The target is a bacterial adenine DNA glycosylase.

Target sequence: MHQKVHKSLLTWYAQHGRHDLPWRTTDIPYHIYLSEIMLQQTQVKTVLERFYFPFLERFPTLADVATSELDDVLKKWEGLGYYTRARNLHNAARQCNGILPTNAHDLMKLSGIGRSTAHAIAAFAYHEPLPILDANVKRILHRYFALKERDEKKLWEYAYRLFDTKHPYAYNQAMMDVGALICLPKKPLCESCPFELWCEGKNSPLSYPLPKKQTIKPIRTRNIIVYHNNNRYALRQRSNKFLHGLWGFYETTEPSTAEHLGHITQHYSHFTLEAEIYLSADTCSEEGFEWFEIDEIAELSLSRADHKVVSLLQVKT

Starting minibinder sequence: QKLSDIERYLARRYGRGSRTFKAFVRLQRAYENGGPEERAAASREYRRARRRYRRRNSDDDDDDFDD

Here is the predicted structure of the unmutated complex.
């Protein structure tokens, strides 16, 4: 039992916690769920300033997501990245007919909801006393318990061991804030940490866990050809699995003699894209391409890579 | 009564007296205190109010074919 540790954590949280985040001041499960999905791999500032409120404005209920077209959801996700999250959100909304399950077990049946996300929704929206084990909490637990090995099953055991069953909501929010503000990946602020007195890894926090085996992502090289004619540009809506539903410029591995606009790098989960961007006045002979004015492109759902291409176009034209 | 963060956002966007803002507030209350029929009705009213707002505030008349 960790009563002194919990008191230290909750005292720190009361004084330093991010109590005013909008997903912490609502009891509406959909609002909480949306925040959990958007915050996966995206900074709080970005979600708060650009995505959360406009999304809720367009889709005020989960039923509104469920009854919408995927393209509508992707449009409101535009620029947030990691579009599998948006597709999974849309699929999950349809799977549950716009009504969230109220327990972690049933939540895990929905697209894009793993155990930690299910625990977060159940804990924050439905007040179940469940610990969360996201990237922030994993880092804290590895350091607090001096755990070198990356064993998720064991990490769950330690998550329950440290968990405050008397104050589950505040504990979980405090853990998120310690991970975001104090127990940082590269430069943890251990002297300010509410866990300092008990943290077994405080003298060498970067030693926990041991480094992953680095998997060097393959580099995929492409040439992106922007066909233009009369202030219109050719784009095609992707139908294959990767970036499904997003519009994009023509990609090829073939060399181009067209005007070179620049180079972009885009990191995806399975590979890194290195692309050279060209502008061509030739007609696009590829099937499925439609022609858009630049203002119309602003209304399309684009990948981050294609957004970079649009940025190059606006600078050069 | 104190406005939620999303209500403050919408109040700035639409105005506290607007049909759209009032419809959103009713939707929030239906979600808190109402059943499925109340939630569905409030959702339809919010969508209708948003469509009406967009028609009035469109810069392009090409999309102004009224229902």
């Amino acid at each position: 039992m960790h009563q002194k540790v919990h008191k230290s954590l909750l005292t720190w949280y009361a004084q330093h916690g991010r109590h005013d985040l909008p997903w912490r001041t609502t009891d509406i499960p959909y609002h909480i769920y949306l925040s959990e999905i958007m915050l996966q791999q995206t900074q709080v500032k970005t979600v708060l300033e650009r995505f959360y409120f406009p999304f809720l404005e367009r889709f005020p209920t989960l039923a509104d997501v469920a009854t919408s077209e995927l393209d509508d959801v992707l449009k409101k996700w535009e620029g947030l990245g990691y579009y599998t999250r948006a597709r999974n959100l849309h699929n999950a909304a349809r799977q549950c007919n716009g009504i969230l399950p109220t327990n972690a077990h049933d939540l895990m049946k929905l697209s894009g909801i793993g155990r930690s996300t299910a625990h977060a929704i159940a804990a924050f929206a439905y007040h179940e006393p469940l610990p969360i084990l996201d990237a922030n909490v994993k880092r804290i637990l590895h350091r607090y318990f001096a755990l070198k090995e990356r064993d998720e099953k064991k990490l769950w055991e330690y998550a329950y061991r440290l968990f405050d069953t008397k104050h589950p909501y505040a504990y979980n929010q405090a853990m998120m804030d310690v991970g975001a503000l104090i127990c940082l990946p590269k430069k943890p602020l251990c002297e300010s940490c509410p866990f300092e007195l008990w943290c077994e890894g405080k003298n060498s926090p970067l030693s926990y866990p041991l480094p992953k085996k680095q998997t060097i992502k393959p580099i995929r090289t492409r040439n992106i050809i922007v066909y233009h004619n009369n202030n219109r540009y050719a784009l095609r809506q992707r139908s294959n699995k990767f970036l499904h539903g997003l519009w994009g410029f023509y990609e090829t591995t073939e060399p181009s003699t067209a005007e070179h606009l620049g180079h972009i790098t885009q990191h995806y989960s399975h590979f890194t894209l290195e692309a050279e961007i060209y502008l061509s006045a030739d007609t696009c002979s590829e099937e499925g391409f439609e022609w858009f004015e630049i203002d119309e492109i602003a209304e399309l759902s684009l990948s981050r890579a294609d957004h970079k291409v649009v940025s190059l176009l606006q600078v050069k034209t | 009564q104190k406005l939620s963060d999303i209500e403050r956002y919408l109040a700035r966007r639409y105005g506290r007296g607007s049909r759209t803002f009032k419809a959103f507030v009713r939707l929030q209350r239906a979600y808190e205190n109402g059943g499925p029929e109340e939630r569905a009705a409030a959702s339809r009213e919010y969508r209708r109010a948003r469509r009406r707002y967009r028609r009035r505030n469109s810069d392009d008349d090409d999309d102004d074919f009224d229902d």

All structures and outcomes here are computed predictions, not laboratory measurements.

## Position 46

What happens when the binder's tyrosine 46 changes to lysine? This third-helix residue rests against the target's Pro60 and hydrogen-bonds to the backbone of Glu57.

The model predicts a large loss and cannot place the variant reliably. Lysine probably cannot replace a ring that both covers proline and holds a hydroxyl near the backbone.

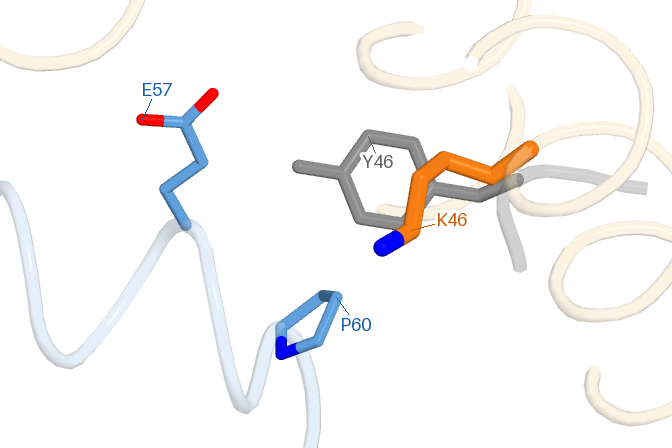
Tyrosine 46 to lysine beside the target's Glu57 and Pro60, with the old side chain gray, the new one orange and target residues blue. Throughout, dashed lines are the polar contacts of just the one model drawn; only those that persist from model to model count as bonds in the text.

## Positions 5, 43 and 50

How does the binder fare with aspartate 5 to asparagine, serine 43 to alanine and arginine 50 to methionine? Asp5, in the first helix, touches the target's Pro22 and Phe53 and hydrogen-bonds to Thr25. In the third helix, Ser43 hydrogen-bonds to the target's Asp64, and Arg50 lies against the similarly charged Arg58.

This variant is less likely to bind, by the model. Asn5 keeps the old contacts and adds a hydrogen bond to Pro22's backbone, Ala43 only grazes Asp64, and Met50 lies against Glu57. Losing the serine hydroxyl may matter, but the effects cannot be separated.

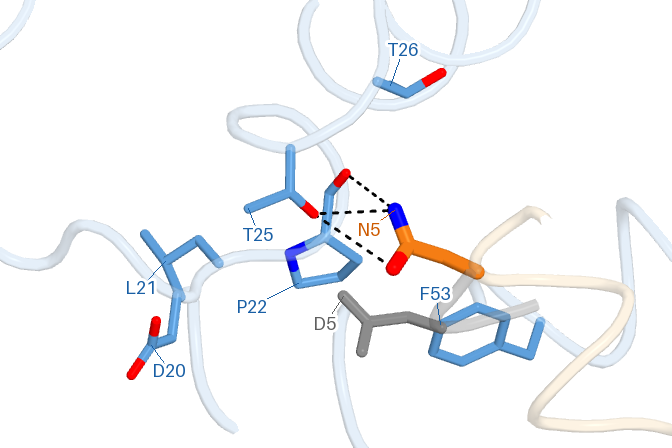
Aspartate 5 to asparagine near the target's Asp20, Pro22, Thr25 and Phe53.

## Position 50

What about arginine 50 to tryptophan alone, where the binder's positive charge sits beside the target's Arg58?

The result is a predicted loss. Trp50 still touches Arg58, but the binder's Ser43 loses its hydrogen bond to Asp64. The bulky ring may shift the helix enough to outweigh any relief from repulsion.

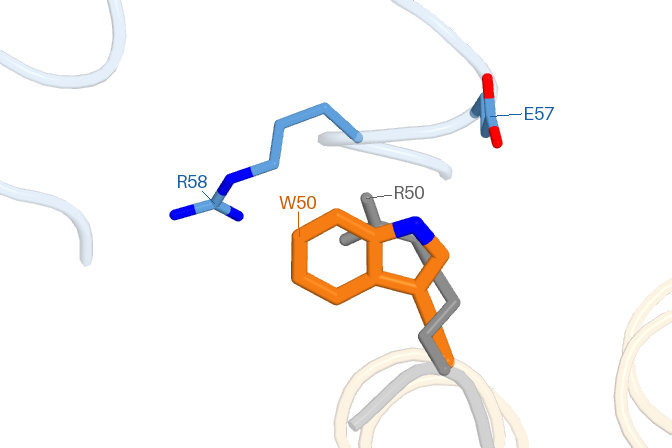
Arginine 50 to tryptophan beside the target's Glu57 and Arg58.

## Position 5

What follows from aspartate 5 to histidine, at the binder's contact with the target's Pro22, Thr25 and Phe53?

The variant is more likely to bind, by the model, and becomes the current lead. His5 touches those same residues and trades the Thr25 hydrogen bond for bonds to Asp20's side chain and backbone. A ring that can donate hydrogen bonds plausibly suits this acidic loop better than another negative charge.

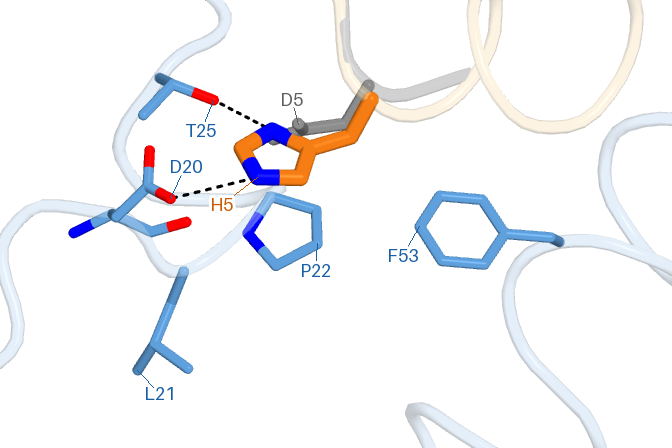
Aspartate 5 to histidine among the target's Asp20, Pro22, Thr25 and Phe53.

## Position 6

What does isoleucine 6 to alanine do to the current lead? This first-helix side chain nestles against the target's Phe53 and Leu56.

A large predicted loss follows, with no dependable binding arrangement. In this design, a methyl group probably leaves too much of the hydrophobic patch uncovered.

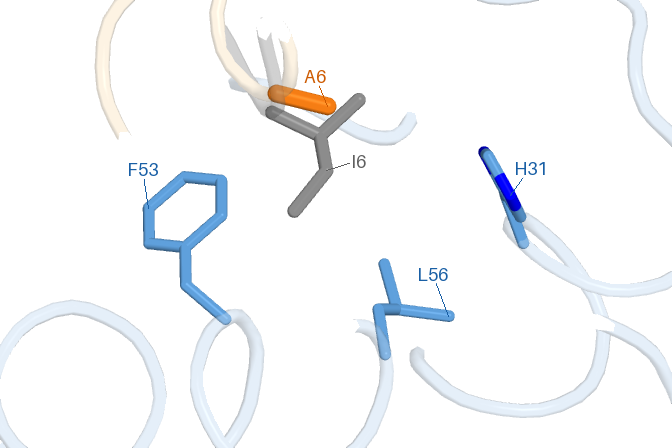
Isoleucine 6 to alanine, overlaid on the earlier design's pose, near the target's His31, Phe53 and Leu56.

## Position 28

How does glutamine 28 to tyrosine turn out? In the binder's second helix, Gln28 just brushes the target's Ile28 and His31.

By the model, the variant is much less likely to bind. Tyr28 presses against both residues, so closer contact does not explain the result, though the rigid ring may fit awkwardly.

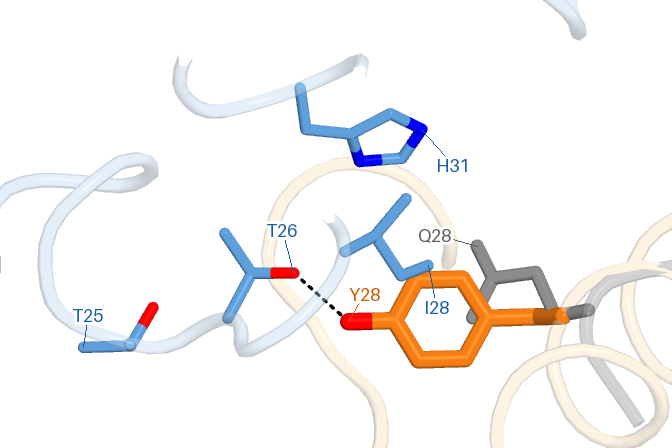
Glutamine 28 to tyrosine near the target's Thr25, Thr26, Ile28 and His31.

## Positions 6, 46 and 50

What comes of combining isoleucine 6 to valine, tyrosine 46 to histidine and arginine 50 to tryptophan? Ile6 meets the target's Phe53 and Leu56, and Tyr46 meets Pro60 and the Glu57 backbone. In the current lead, Arg50 forms a salt bridge with Glu57 while lying near Arg58 and Lys76.

The predicted loss is large, and the model finds no convincing placement. Trp50 was unfavorable alone in the starting design, and the smaller residues at 6 and 46 may add to the cost.

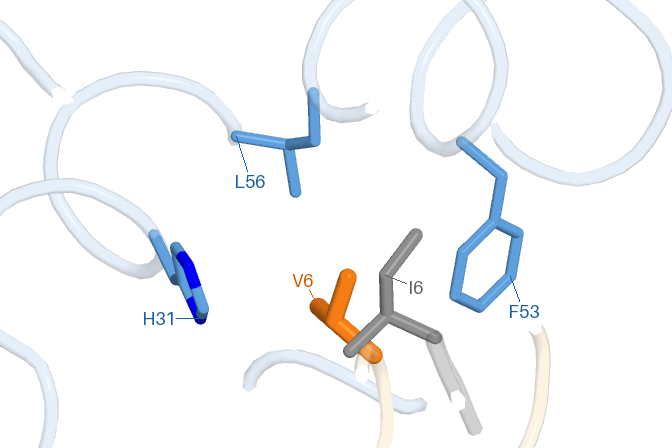
Isoleucine 6 to valine near the target's His31, Phe53 and Leu56.

## Position 28 again

What does glutamine 28 to serine do to the binder's light contact with the target's Ile28 and His31?

Binding becomes less likely, by the model. Ser28 makes no lasting contact, the binder's His5 loses a hydrogen bond to Asp20, and its Tyr9 leaves Glu57. Glutamine may help seat the binder more than its own contacts suggest.

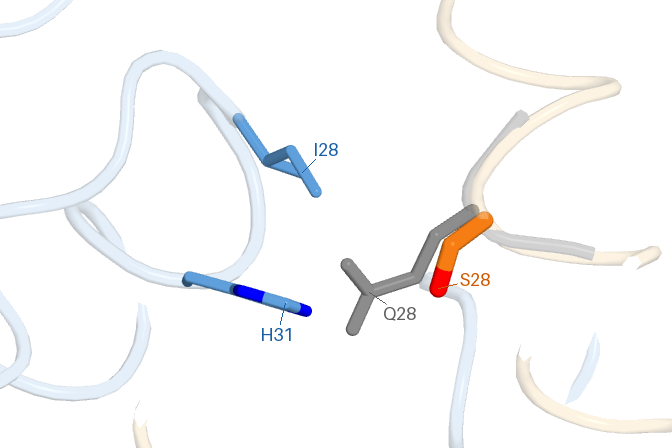
Glutamine 28 to serine beside the target's Ile28 and His31.

## Positions 14, 31 and 66

How do tyrosine 14 to histidine, tyrosine 31 to histidine and aspartate 66 to arginine act together? First-helix Tyr14 lies against the target's Glu57 and hydrogen-bonds to it, second-helix Tyr31 touches Thr61, and Asp66 in the tail has no regular partner.

Together they bring a predicted loss. His31 still touches Thr61, and Arg66 stays free. His14 keeps the hydrogen bond, but neither it nor the binder's Tyr9 now packs against Glu57. Thinner coverage of that glutamate is a possible cause, though no mutation is isolated.

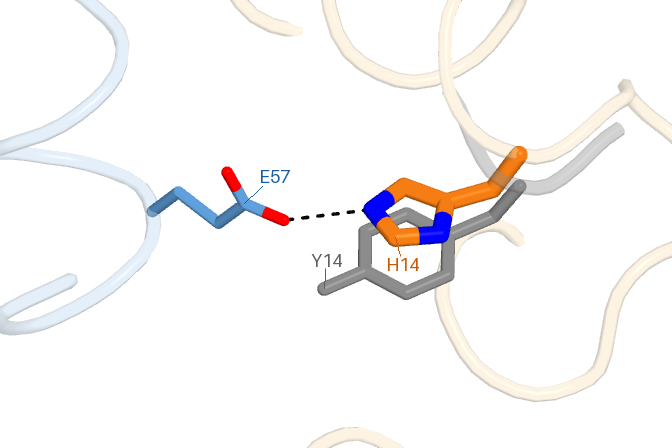
Tyrosine 14 to histidine beside the target's Glu57.

## Positions 31, 32 and 39

What is the effect of tyrosine 31 to glutamine, glutamate 32 to lysine and arginine 39 to threonine? Tyr31 touches the target's Thr61, while neighboring Glu32 and third-helix Arg39 make no consistent contact.

A predicted gain makes this variant the current lead, with all three mutations joining His5. Gln31 touches the target's Ile28 and Thr61 and hydrogen-bonds to Pro60's backbone, while Thr39 grazes Thr61. The binder's Lys32 and Gln28 also settle against Ile28. The second helix appears better seated, but the credit belongs to the set.

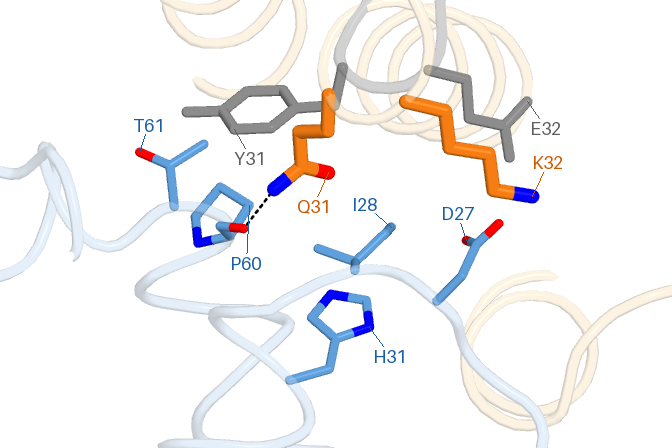
Tyrosine 31 to glutamine and glutamate 32 to lysine near the target's Asp27, Ile28, His31, Pro60 and Thr61.

## Position 65

Does phenylalanine 65 to alanine matter? This tail residue has no stable contact with the target.

Predicted binding is essentially unchanged, and the current lead stays. Ala65 is equally unengaged, suggesting that the ring contributes little.

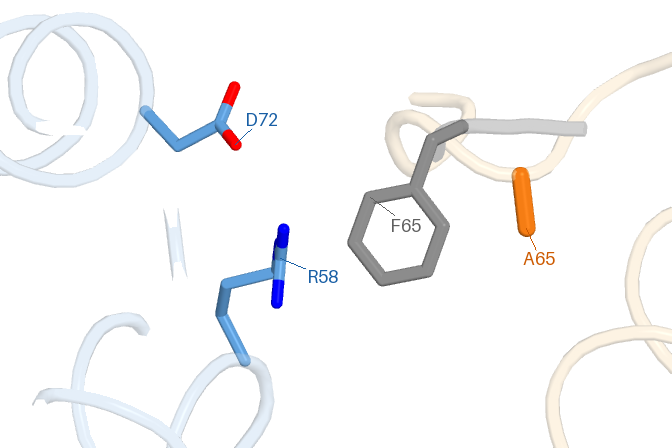
Phenylalanine 65 to alanine, shown with the target's Arg58 and Asp72.

## Position 58

What about serine 58 to glycine, at a binder loop position with no regular target partner?

The model sees no real difference, so the mutation is not kept. Gly58 also stays clear, and added flexibility here seems unimportant.

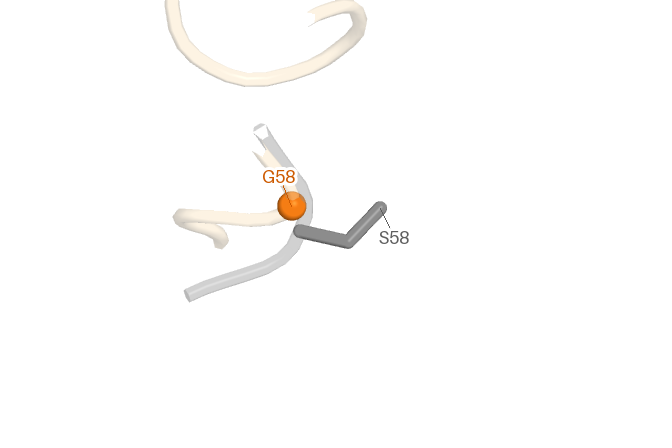
Serine 58 to glycine, with no target residue close enough to draw.

## Position 63

What happens with aspartate 63 to threonine, where the binder's tail skims the target's Arg58?

The prediction holds level, and Asp63 stays. Thr63 has no lasting contact, so the fleeting meeting of opposite charges probably adds little.

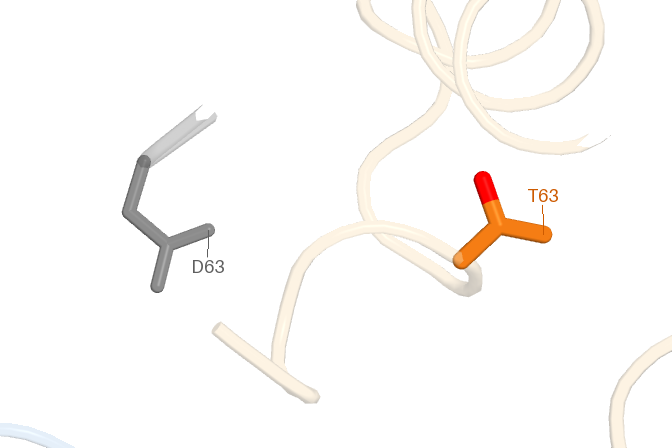
Aspartate 63 to threonine, with the old binder overlaid on the new pose and no target residue close enough to draw.

## Position 9

How does the binder respond to tyrosine 9 to methionine? This first-helix ring spans the target's Phe53, Pro54 and Glu57 and hydrogen-bonds to the glutamate.

The variant is far less likely to bind, by the model. Met9 retains only Phe53, and the binder's Lys32 parts from Ile28. Methionine offers neither a flat ring nor a hydroxyl, which probably explains the loss.

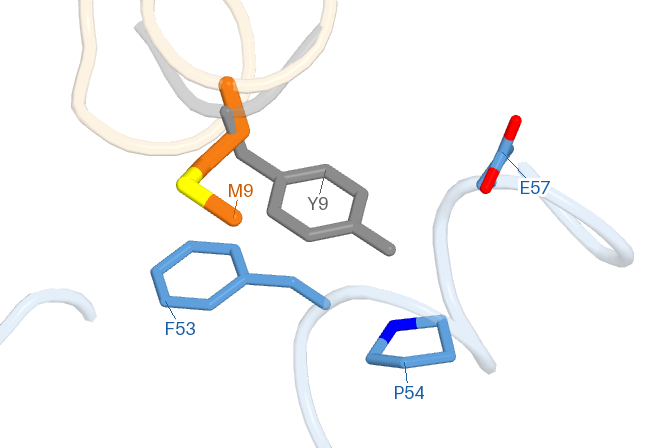
Tyrosine 9 to methionine beside the target's Phe53, Pro54 and Glu57.

## Positions 6, 13 and 28

What results from isoleucine 6 to alanine, arginine 13 to lysine and glutamine 28 to methionine? Ile6 touches the target's Phe53 and Leu56, first-helix Arg13 forms a salt bridge with Glu57, and Gln28 rests on Ile28.

Predicted binding is about the same, and the current lead stands. Ala6 touches only Phe53, Lys13 preserves the salt bridge, and Met28 reaches Ile28 and His31. Alanine's earlier cost therefore seems to depend on context: the accompanying mutations or the revised second helix may compensate.

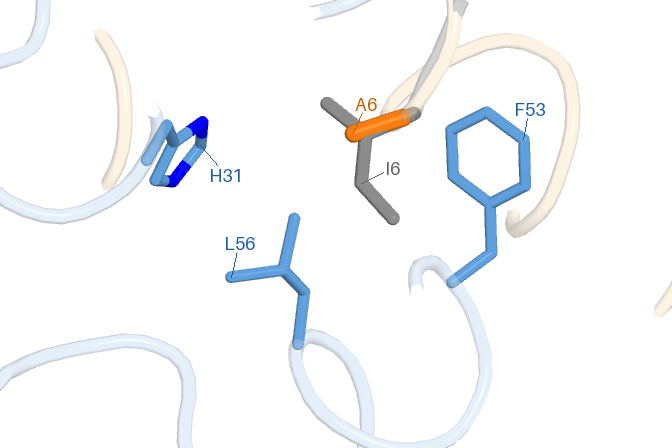
Isoleucine 6 to alanine near the target's His31, Phe53 and Leu56.

## Position 20

Does threonine 20 to valine make a difference? This second-helix residue has no steady partner on the target.

There is no clear predicted gain or loss, and Thr20 stays. Val20 remains off the interface, which probably explains the tolerance, although the binder's Lys32 now touches the target's Asp27.

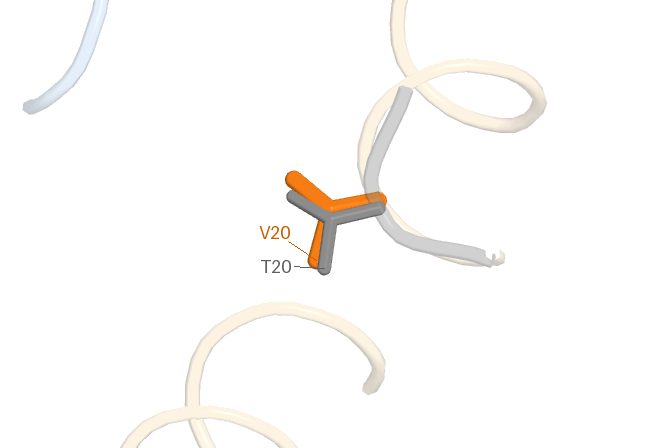
Threonine 20 to valine, with no target residue close enough to draw.

## What the predictions favor

The best design carries aspartate 5 to histidine, tyrosine 31 to glutamine, glutamate 32 to lysine and arginine 39 to threonine. By the model, it is far more likely to bind than the starting design, and its interface is confidently predicted.

Final sequence: QKLSHIERYLARRYGRGSRTFKAFVRLQRAQKNGGPEETAAASREYRRARRRYRRRNSDDDDDDFDD

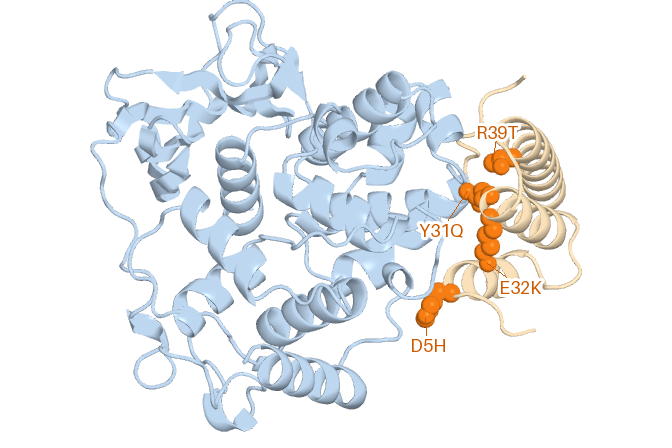
The final complex, with the target pale blue, the binder pale orange and side chains that differ from the start as orange spheres.

The predictions favor surrounding the target's Glu57 with the binder's tyrosines at 9, 14 and 46, positive side chains at 13 and 50, and Leu10. Histidine at 5 suits the target's Asp20 loop, and isoleucine at 6 is the safer choice against Phe53 and Leu56.

On the second helix, the favored arrangement has Gln28, Gln31 and Lys32 around the target's Ile28, with Gln31 bonding to Pro60's backbone. The binder's Phe24 and Leu27 cover Pro60, while Ser43 and Arg47 offer polar partners to Asp64, although Phe24, Leu27, Arg47 and Leu10 are never varied.

The tested single mutations at binder positions 20, 58, 63 and 65 make little predicted difference. The model argues against methionine at 9, lysine at 46, tryptophan at 50, tyrosine or serine at 28, and shrinking position 6 without support elsewhere.